# Mutations in an antibody Fv modelled against a Methylophaga glutaredoxin domain-containing protein

The target was a glutaredoxin domain-containing protein from Methylophaga, possibly represented by just one domain. Its site was a largely helical surface where basic side chains lay beside a hydrophobic patch.

Target sequence: MGRLLIILGLFIGLSQLNLVQDVVNPPRDFSTLKYEPVVLYSTSWCGYCAKTRRFFERNKINYVEYDIEKSATAKREYDNLGGGGVPLVLVDRQLVRGYNPSLVVQFLDEFAAKTKQQAS

Starting Fv: VH: QVQLVQSGGEVKKPGASVKVSCKASGYTFTDDYISWVRQAPGQGLEWMGWIFVPVGRTNYEQKFQGRVTMTTDTSTGTAYMELRSLTSDDTAVYYCAREDFGDSDDDYYYGLDVWGQGTTVTVSS VL: DIQLTQSPDSLAVSLGERATINCKSSQSLYYSSTNKNDLAWYQQKPGQPPKLLIYWASTRASGVPDRFSGSGSGTDFTLTISSLQAEDVAVYYCQQTLKYPFTFGGGTKVDIK

This is the structural model for those sequences.
């Protein structure tokens, strides 16, 4: 099943978004996004997976999580992405290996820029 | 040895600003949340906000929105908190504190495990 | 916002006796992804910064004596000092770390009777 694609307005450029979020609604809130560009492949026991979940939740980043020990389909998808350890994160189909909030935010900003351009 | 060392105490007049520094040493200043907590004389602890060092994102308690700015300089391992438009109600000791997230699969934390020594800010006319 | 109410505001306890401090949260602090309660306890001695004692409601931080223990879940939490020592004279604070803003309780002052 393909992901639902959702709109632009939540991914205003980082500097402008940070200013608005600091004044009106910190932290950045991705929760109104109907499209979930973030996928987490994880296990229940993985400490860095817990760290990644907390990062997403504290920053109101919506995500879909698949436990690779509890879903054969998720394990196959994980292996097809090259495996290599959890957490494994996709942001708009771009791969982030391990715990890496900086790269996640970079890819989310790139996604926001692309969707803003498409809407114009 | 893990430490947070804060800048010295300051006396300010109402309407001024203060910027408190918090220098980290003895650990890698790249994976942490740094919280700022204040304590007015004879009062309890008040959480002001945090900065997430890896990406520079901040989260401020509502009463400080528009008056506080938290920043970091990763090249020097230093966090900063600036509080503007001071009133006498802002007289307090200001602490920085680290949230330890562990280096491995140990679920060792979810508390402020290292605290700075505190910076006394006195606001008087 | 999640409010934390500590009781009592102060207590006096004889050396070697048990001290019990309560913290009540306006909302459950249980986090299903970790099966932990996101509550911490701090000790603050006069003129010093706070020191982490307990996290996840019941886990002692490194270097904290065995006489300190945390218990409780959901909305009701307890810090127990099983045998009060002179160096335990301090103010004790609970803090929730489940939801922004990460509020503190009002503090409980513990003195020797």
């Amino acid at each position: 099943m393909g992901r639902l694609l959702i709109i632009l307005g939540l991914f205003i450029g980082l500097s402008q978004l940070n200013l608005v979020q600091d004044v009106v609604n910190p932290p950045r809130d991705f929760s109104t996004l109907k499209y979930e560009p973030v996928v987490l492949y994880s296990t229940s026991w993985c400490g860095y997976c817990a760290k990644t979940r907390r990062f997403f939740e504290r920053n109101k980043i919506n995500y879909v999580e698949y436990d690779i020990e509890k879903s054969a389909t998720a394990k196959r998808e994980y292996d097809n992405l090259g495996g290599g350890g959890v957490p494994l994160v996709l942001v708009d189909r771009q791969l982030v290996r391990g715990y890496n909030p900086s790269l996640v935010v970079q890819f989310l900003d790139e996604f926001a820029a692309k969707t803003k351009q498409q809407a114009s | 040895q893990v430490q947070l060392v804060q800048s010295g105490g300051e006396v300010k007049k109402p309407g001024a600003s203060v910027k408190v520094s918090c220098k980290a040493s003895g650990y890698t200043f790249t994976d942490d949340y740094i919280s700022w907590v204040r304590q007015a004389p004879g009062q309890g602890l008040e959480w002001m906000g945090w900065i997430f060092v890896p990406v520079g994102r901040t989260n401020y308690e509502q009463k400080f929105q528009g008056r506080v700015t938290m920043t970091t300089d990763t090249s020097t391992g230093t966090a900063y908190m600036e509080l503007r438009s001071l009133t006498s109600d802002d007289t307090a000791v200001y602490y920085c504190a680290r949230e330890d997230f562990g280096d491995s699969d140990d679920d060792y934390y979810y508390g402020l495990d290292v605290w700075g020594q505190g910076t006394t800010v006195t606001v008087s006319s | 916002d999640i409010q934390l109410t500590q009781s009592p505001d102060s207590l006096a306890v004889s050396l070697g006796e048990r001290a019990t401090i309560n913290c009540k949260s306006s909302q459950s602090l249980y986090y299903s992804s970790t099966n932990k309660n996101d509550l911490a306890w701090y000790q603050q001695k006069p003129g010093q910064p706070p020191k982490l004692l307990i996290y996840w409601a019941s886990t002692r931080a490194s270097g904290v004596p065995d006489r300190f223990s945390g218990s409780g879940s959901g909305t009701d939490f307890t810090l127990t000092i099983s045998s009060l020592q002179a160096e335990d004279v301090a103010v004790y604070y609970c803090q929730q770390t489940l939801k922004y803003p990460f509020t503190f309780g009002g503090g409980t002052k513990v003195d020797i009777k």

Nothing was measured in the laboratory: the structures were predicted, and each effect was judged by the prediction model's score for the interface. Antibody residues carry HC (heavy chain) or LC (light chain), and residues without either label belong to the target. Numbering is sequential along each chain and follows no antibody scheme.

In the starting model, HC Tyr33, HC Trp50 and LC Phe102 surrounded Arg58, which formed a salt bridge with HC Glu99. HC Phe52 and HC Val55 covered the patch formed by Phe55, Pro101 and Val105. Each design was made from the running best, initially this Fv, and compared with it.

## Design 1: HC p.Asp105Pro

HC Asp105, in CDR-H3, only grazed the target stretch from Trp45 to Tyr48. With proline there, the Fv was predicted to bind worse, and the mutation was dropped. The complex could not be modelled confidently, so contacts offered no explanation.

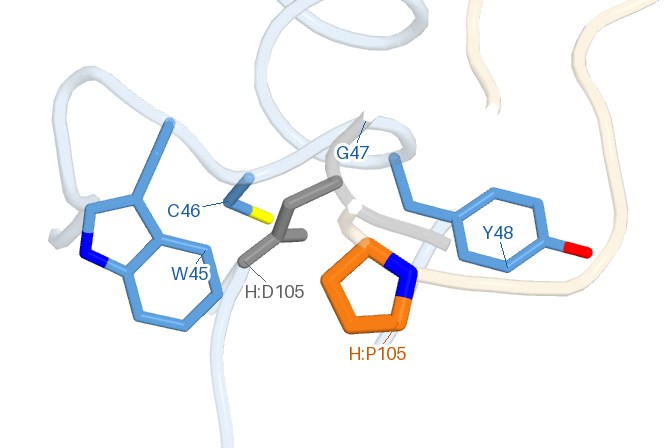
HC p.Asp105Pro near Trp45, Cys46, Gly47 and Tyr48, with the old side chain in gray, the new one in orange and target residues in blue. Only one of the repeated predictions is pictured each time, with dashes for its possible hydrogen bonds; the text follows the consensus of the predictions, so the two can differ.

## Design 2: HC p.Phe101Trp

HC Phe101, in CDR-H3, rested against Lys51. Tryptophan was predicted to strengthen binding, and this design became the running best. The new residue packed against Lys51, Arg54, Arg58 and Tyr99 and made a backbone hydrogen bond with Lys51. That lysine also gained a backbone hydrogen bond with HC Ser104 and packing from HC Tyr108. The larger indole probably offered more surface to the long basic side chains and helped seat the loop.

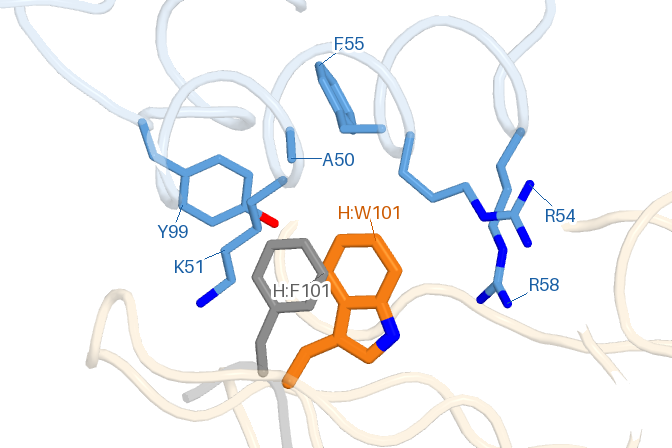
HC p.Phe101Trp with target Ala50, Lys51, Arg54, Phe55, Arg58 and Tyr99.

## Design 3: HC p.Tyr110Pro

In the running best, HC Tyr110 of CDR-H3 had no consistent target contact. The proline design was inferior by the score and was not kept. Proline brushed Arg54 and Arg58, while HC Pro54 lost its backbone hydrogen bond with Ser102 and HC Tyr108 lost its packing against Ala50. These losses elsewhere suggested a shift in how the Fv sat.

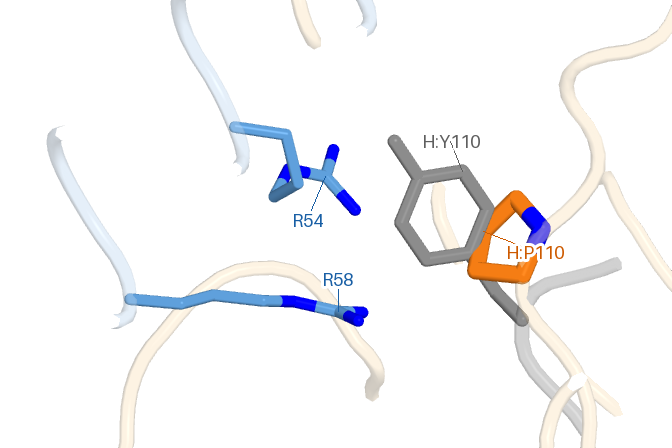
HC p.Tyr110Pro with target Arg54 and Arg58.

## Design 4: HC p.Asp105Pro

This mutation recurred with HC Trp101 in place, where HC Asp105 lay against Gly47 and Tyr48. The result was a far poorer predicted binder, and the running best stood. No reliable pose emerged, leaving the cause unresolved.

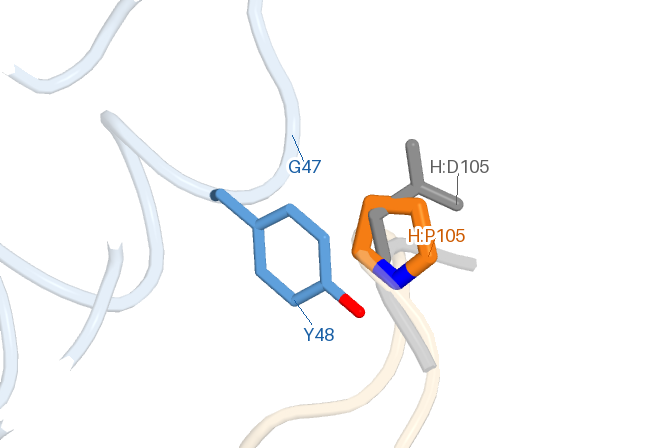
HC p.Asp105Pro with target Gly47 and Tyr48.

## Design 5: LC p.Tyr31Phe + LC p.Phe102Tyr

LC Tyr31, in CDR-L1, packed against Arg54 and Glu57 and hydrogen-bonded to the latter, while LC Phe102, in CDR-L3, flanked Arg58. Removing a hydroxyl from the first ring and adding one to the second was predicted to weaken binding greatly, and both mutations were discarded. The Fv's placement was uncertain. Loss of the bond to Glu57 or crowding near Arg58 might have contributed, but neither mutation was tested alone.

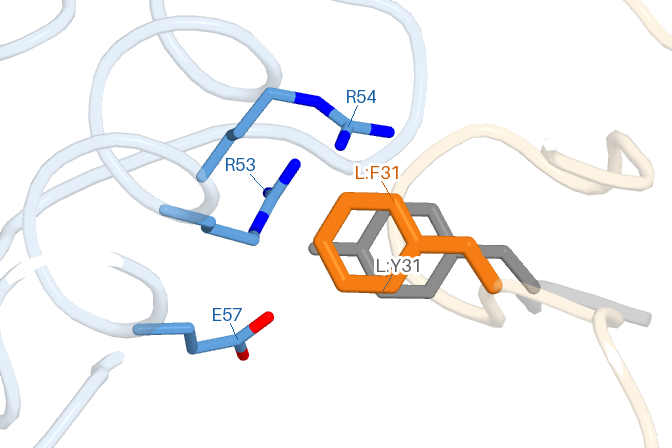
LC p.Tyr31Phe with target Arg53, Arg54 and Glu57.

## Design 6: HC p.Tyr108Thr

HC Tyr108, in CDR-H3, covered Ala50 and Lys51. The threonine design was predicted to bind worse and was set aside. It gave no dependable pose, although a short, branched side chain would plausibly cover less of this helix than a ring did.

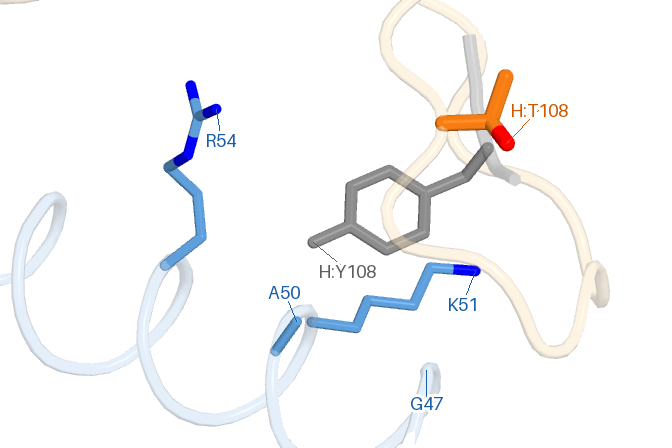
HC p.Tyr108Thr with target Gly47, Ala50, Lys51 and Arg54.

## Design 7: HC p.Tyr108Phe

The same tyrosine, lying over Ala50 and Lys51, was changed to phenylalanine. This design was a better predicted binder and became the running best. HC Phe108 still packed against Lys51. The hydroxyl was apparently dispensable and may have been costly to shield from water, but no new contact accounted for the gain.

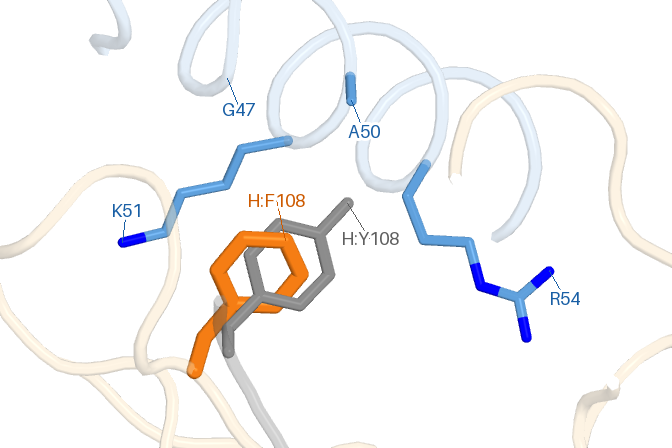
HC p.Tyr108Phe with target Gly47, Ala50, Lys51 and Arg54.

## Design 8: HC p.Phe108Leu

Leucine replaced HC Phe108, the ring resting on Lys51. The design was markedly inferior by the score, so phenylalanine stayed. Leucine scarcely reached Gly47, Ala50 and Lys51, and the backbone hydrogen bond between HC Ser104 and Lys51 disappeared. Hydrophobicity alone seemed insufficient, perhaps because a flat aromatic face can both lie along a lysine and attract its charge.

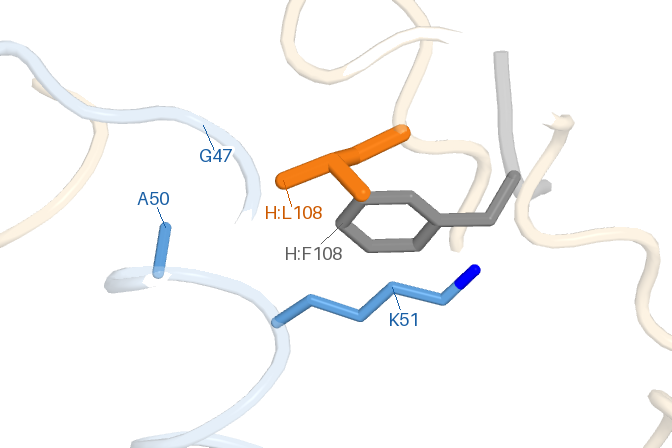
HC p.Phe108Leu with target Gly47, Ala50 and Lys51.

## Design 9: HC p.Phe108Glu

HC Phe108, still against Lys51, was next exchanged for glutamate. Predicted binding was much weaker, and the mutation was rejected. Glutamate packed against Ala50 and formed a salt bridge with Arg54, but HC Trp101 lost its packing with Phe55 and Tyr99, and HC Ser104 its bond with Lys51. The charge pair apparently could not replace the ring's support of the surrounding loop.

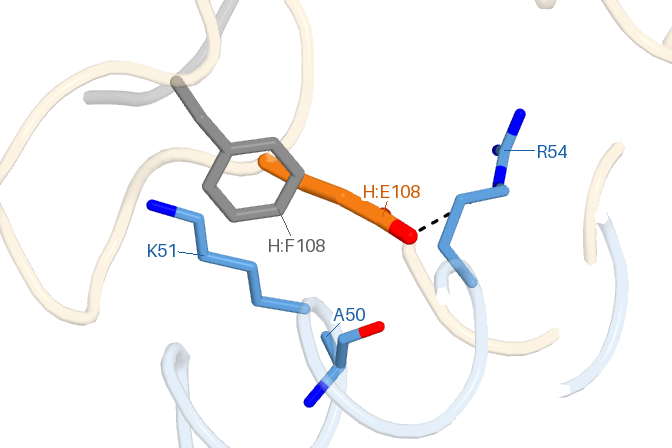
HC p.Phe108Glu with target Ala50, Lys51 and Arg54, the old binder superposed on the new pose.

## Design 10: HC p.Gly102Asp

HC Gly102, in CDR-H3, made a backbone hydrogen bond with Lys51. With aspartate there, the Fv was predicted to bind far worse, and glycine was retained. No trustworthy pose was obtained. Despite the nearby positive charge, the position may have lacked room for a side chain or required a backbone shape that favors glycine.

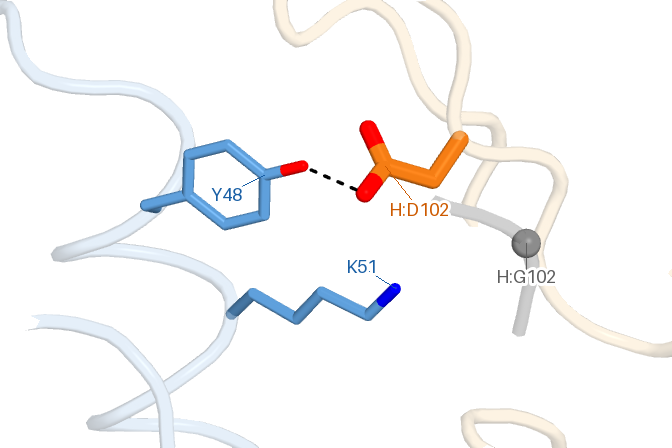
HC p.Gly102Asp with target Tyr48 and Lys51.

## Design 11: LC p.Ser33Pro

LC Ser33, in CDR-L1, made only glancing contact with Ala50 and Arg53. Proline gave a much poorer predicted binder and was not carried forward. It still skimmed Arg53, so the contacts did little to explain the drop. Its rigid backbone might have disturbed the loop bearing LC Tyr31.

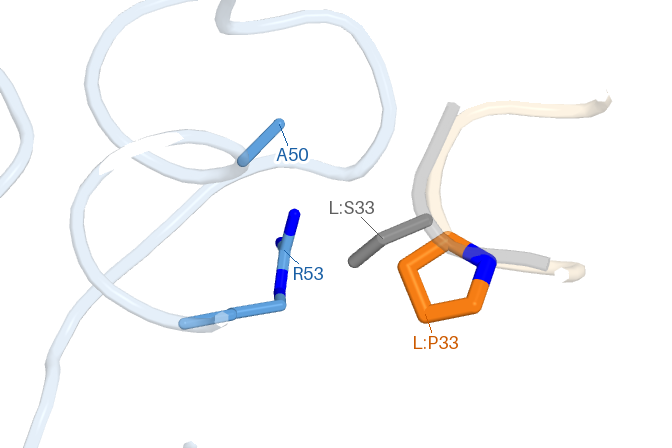
LC p.Ser33Pro with target Ala50 and Arg53.

## Design 12: HC p.Tyr110Pro + LC p.Tyr100Glu

Neither HC Tyr110 nor LC Tyr100, in CDR-L3, touched the target consistently. The double mutant was superior by the score and became the running best. HC Pro110 lightly touched Arg54, as LC Glu100 did Arg58. Elsewhere, HC Asp105 gained a backbone hydrogen bond with Tyr48, and HC Trp101 ceased to pack against Arg58.

Added negative charge may have suited this basic surface, although the glutamate formed no salt bridge. The proline alone had been unfavorable on an earlier background and the glutamate was never tried alone, so the gain could be credited only to the pair.

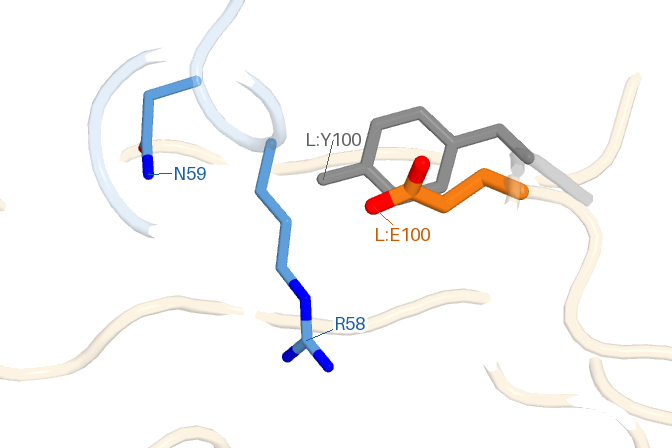
LC p.Tyr100Glu with target Arg58 and Asn59.

## Design 13: HC p.Pro54Ile

HC Pro54, in CDR-H2, held a backbone hydrogen bond with Ser102. Isoleucine was predicted to weaken binding and was not adopted. It made only marginal contact with Pro101 and Ser102, and a new backbone hydrogen bond between LC Leu98 and Arg54 evidently did not compensate. Proline had probably held the backbone in a shape suited to Ser102.

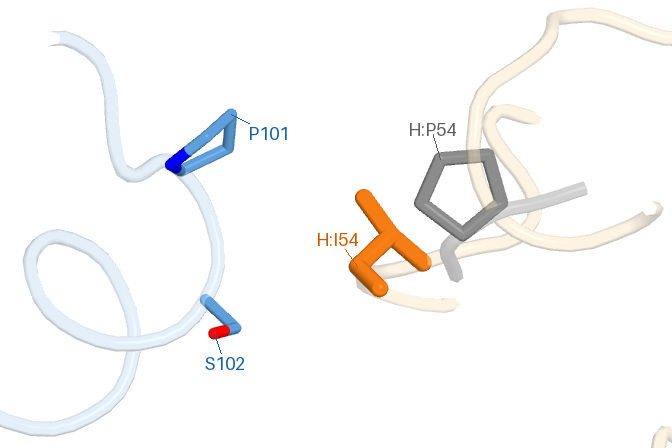
HC p.Pro54Ile with target Pro101 and Ser102.

## Design 14: HC p.Asp105Pro

HC Asp105 now packed against Gly47 and Tyr48 and shared a backbone hydrogen bond with Tyr48. Proline left predicted binding essentially unchanged, and the running best was kept. The packing survived without the bond to Tyr48, while HC Asp107 gained a backbone hydrogen bond with Lys51, possibly offsetting that loss. Given its two earlier results, the cost of this proline appeared to depend on the surrounding sequence.

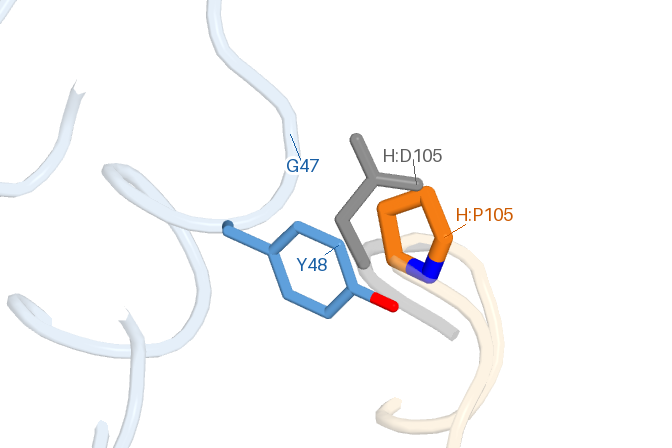
HC p.Asp105Pro with target Gly47 and Tyr48, the old binder superposed on the new pose.

## HC p.Phe101Trp + HC p.Tyr108Phe + HC p.Tyr110Pro + LC p.Tyr100Glu

Design 12, carrying these four mutations, was the best overall. It was predicted to bind far better than the starting Fv, and its interface was modelled with confidence.

Final Fv: VH: QVQLVQSGGEVKKPGASVKVSCKASGYTFTDDYISWVRQAPGQGLEWMGWIFVPVGRTNYEQKFQGRVTMTTDTSTGTAYMELRSLTSDDTAVYYCAREDWGDSDDDFYPGLDVWGQGTTVTVSS VL: DIQLTQSPDSLAVSLGERATINCKSSQSLYYSSTNKNDLAWYQQKPGQPPKLLIYWASTRASGVPDRFSGSGSGTDFTLTISSLQAEDVAVYYCQQTLKEPFTFGGGTKVDIK

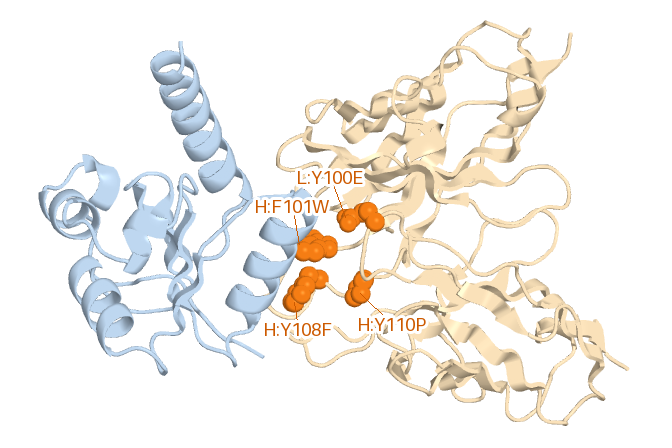
The whole final complex, with the target in pale blue, the binder in pale orange and side chains that differ from the start as orange spheres.

## What the predictions favored at this site

The predictions favored aromatic faces against the target's basic helix: tryptophan at HC 101, finally contacting Lys51, Arg54, Phe55 and Tyr99, and phenylalanine at HC 108, over Ala50, Lys51 and Arg54. They also favored keeping HC Gly102 and HC Pro54, probably for their backbone geometry, and LC Ser33, which hydrogen-bonded to Arg53 in the final model.

Several positions carried the modelled interface without being tested individually. HC Tyr33, HC Trp50 and LC Phe102 enclosed Arg58, while the acidic HC Glu99 and LC Asp38 paired with Arg58 and Arg54, respectively. HC Phe52 and HC Val55 covered the hydrophobic patch, and LC Tyr31 hydrogen-bonded to Glu57.

The predictions disfavored the nonaromatic residues tried at HC 108, isoleucine at HC 54, proline at LC 33 and the paired hydroxyl changes at LC 31 and LC 102. Proline at HC 105 or HC 110 was tolerated only in some sequence contexts. Although the site was basic, a new acidic residue was accepted only at the periphery, as part of a pair, and was strongly disfavored in place of HC Phe108 or HC Gly102.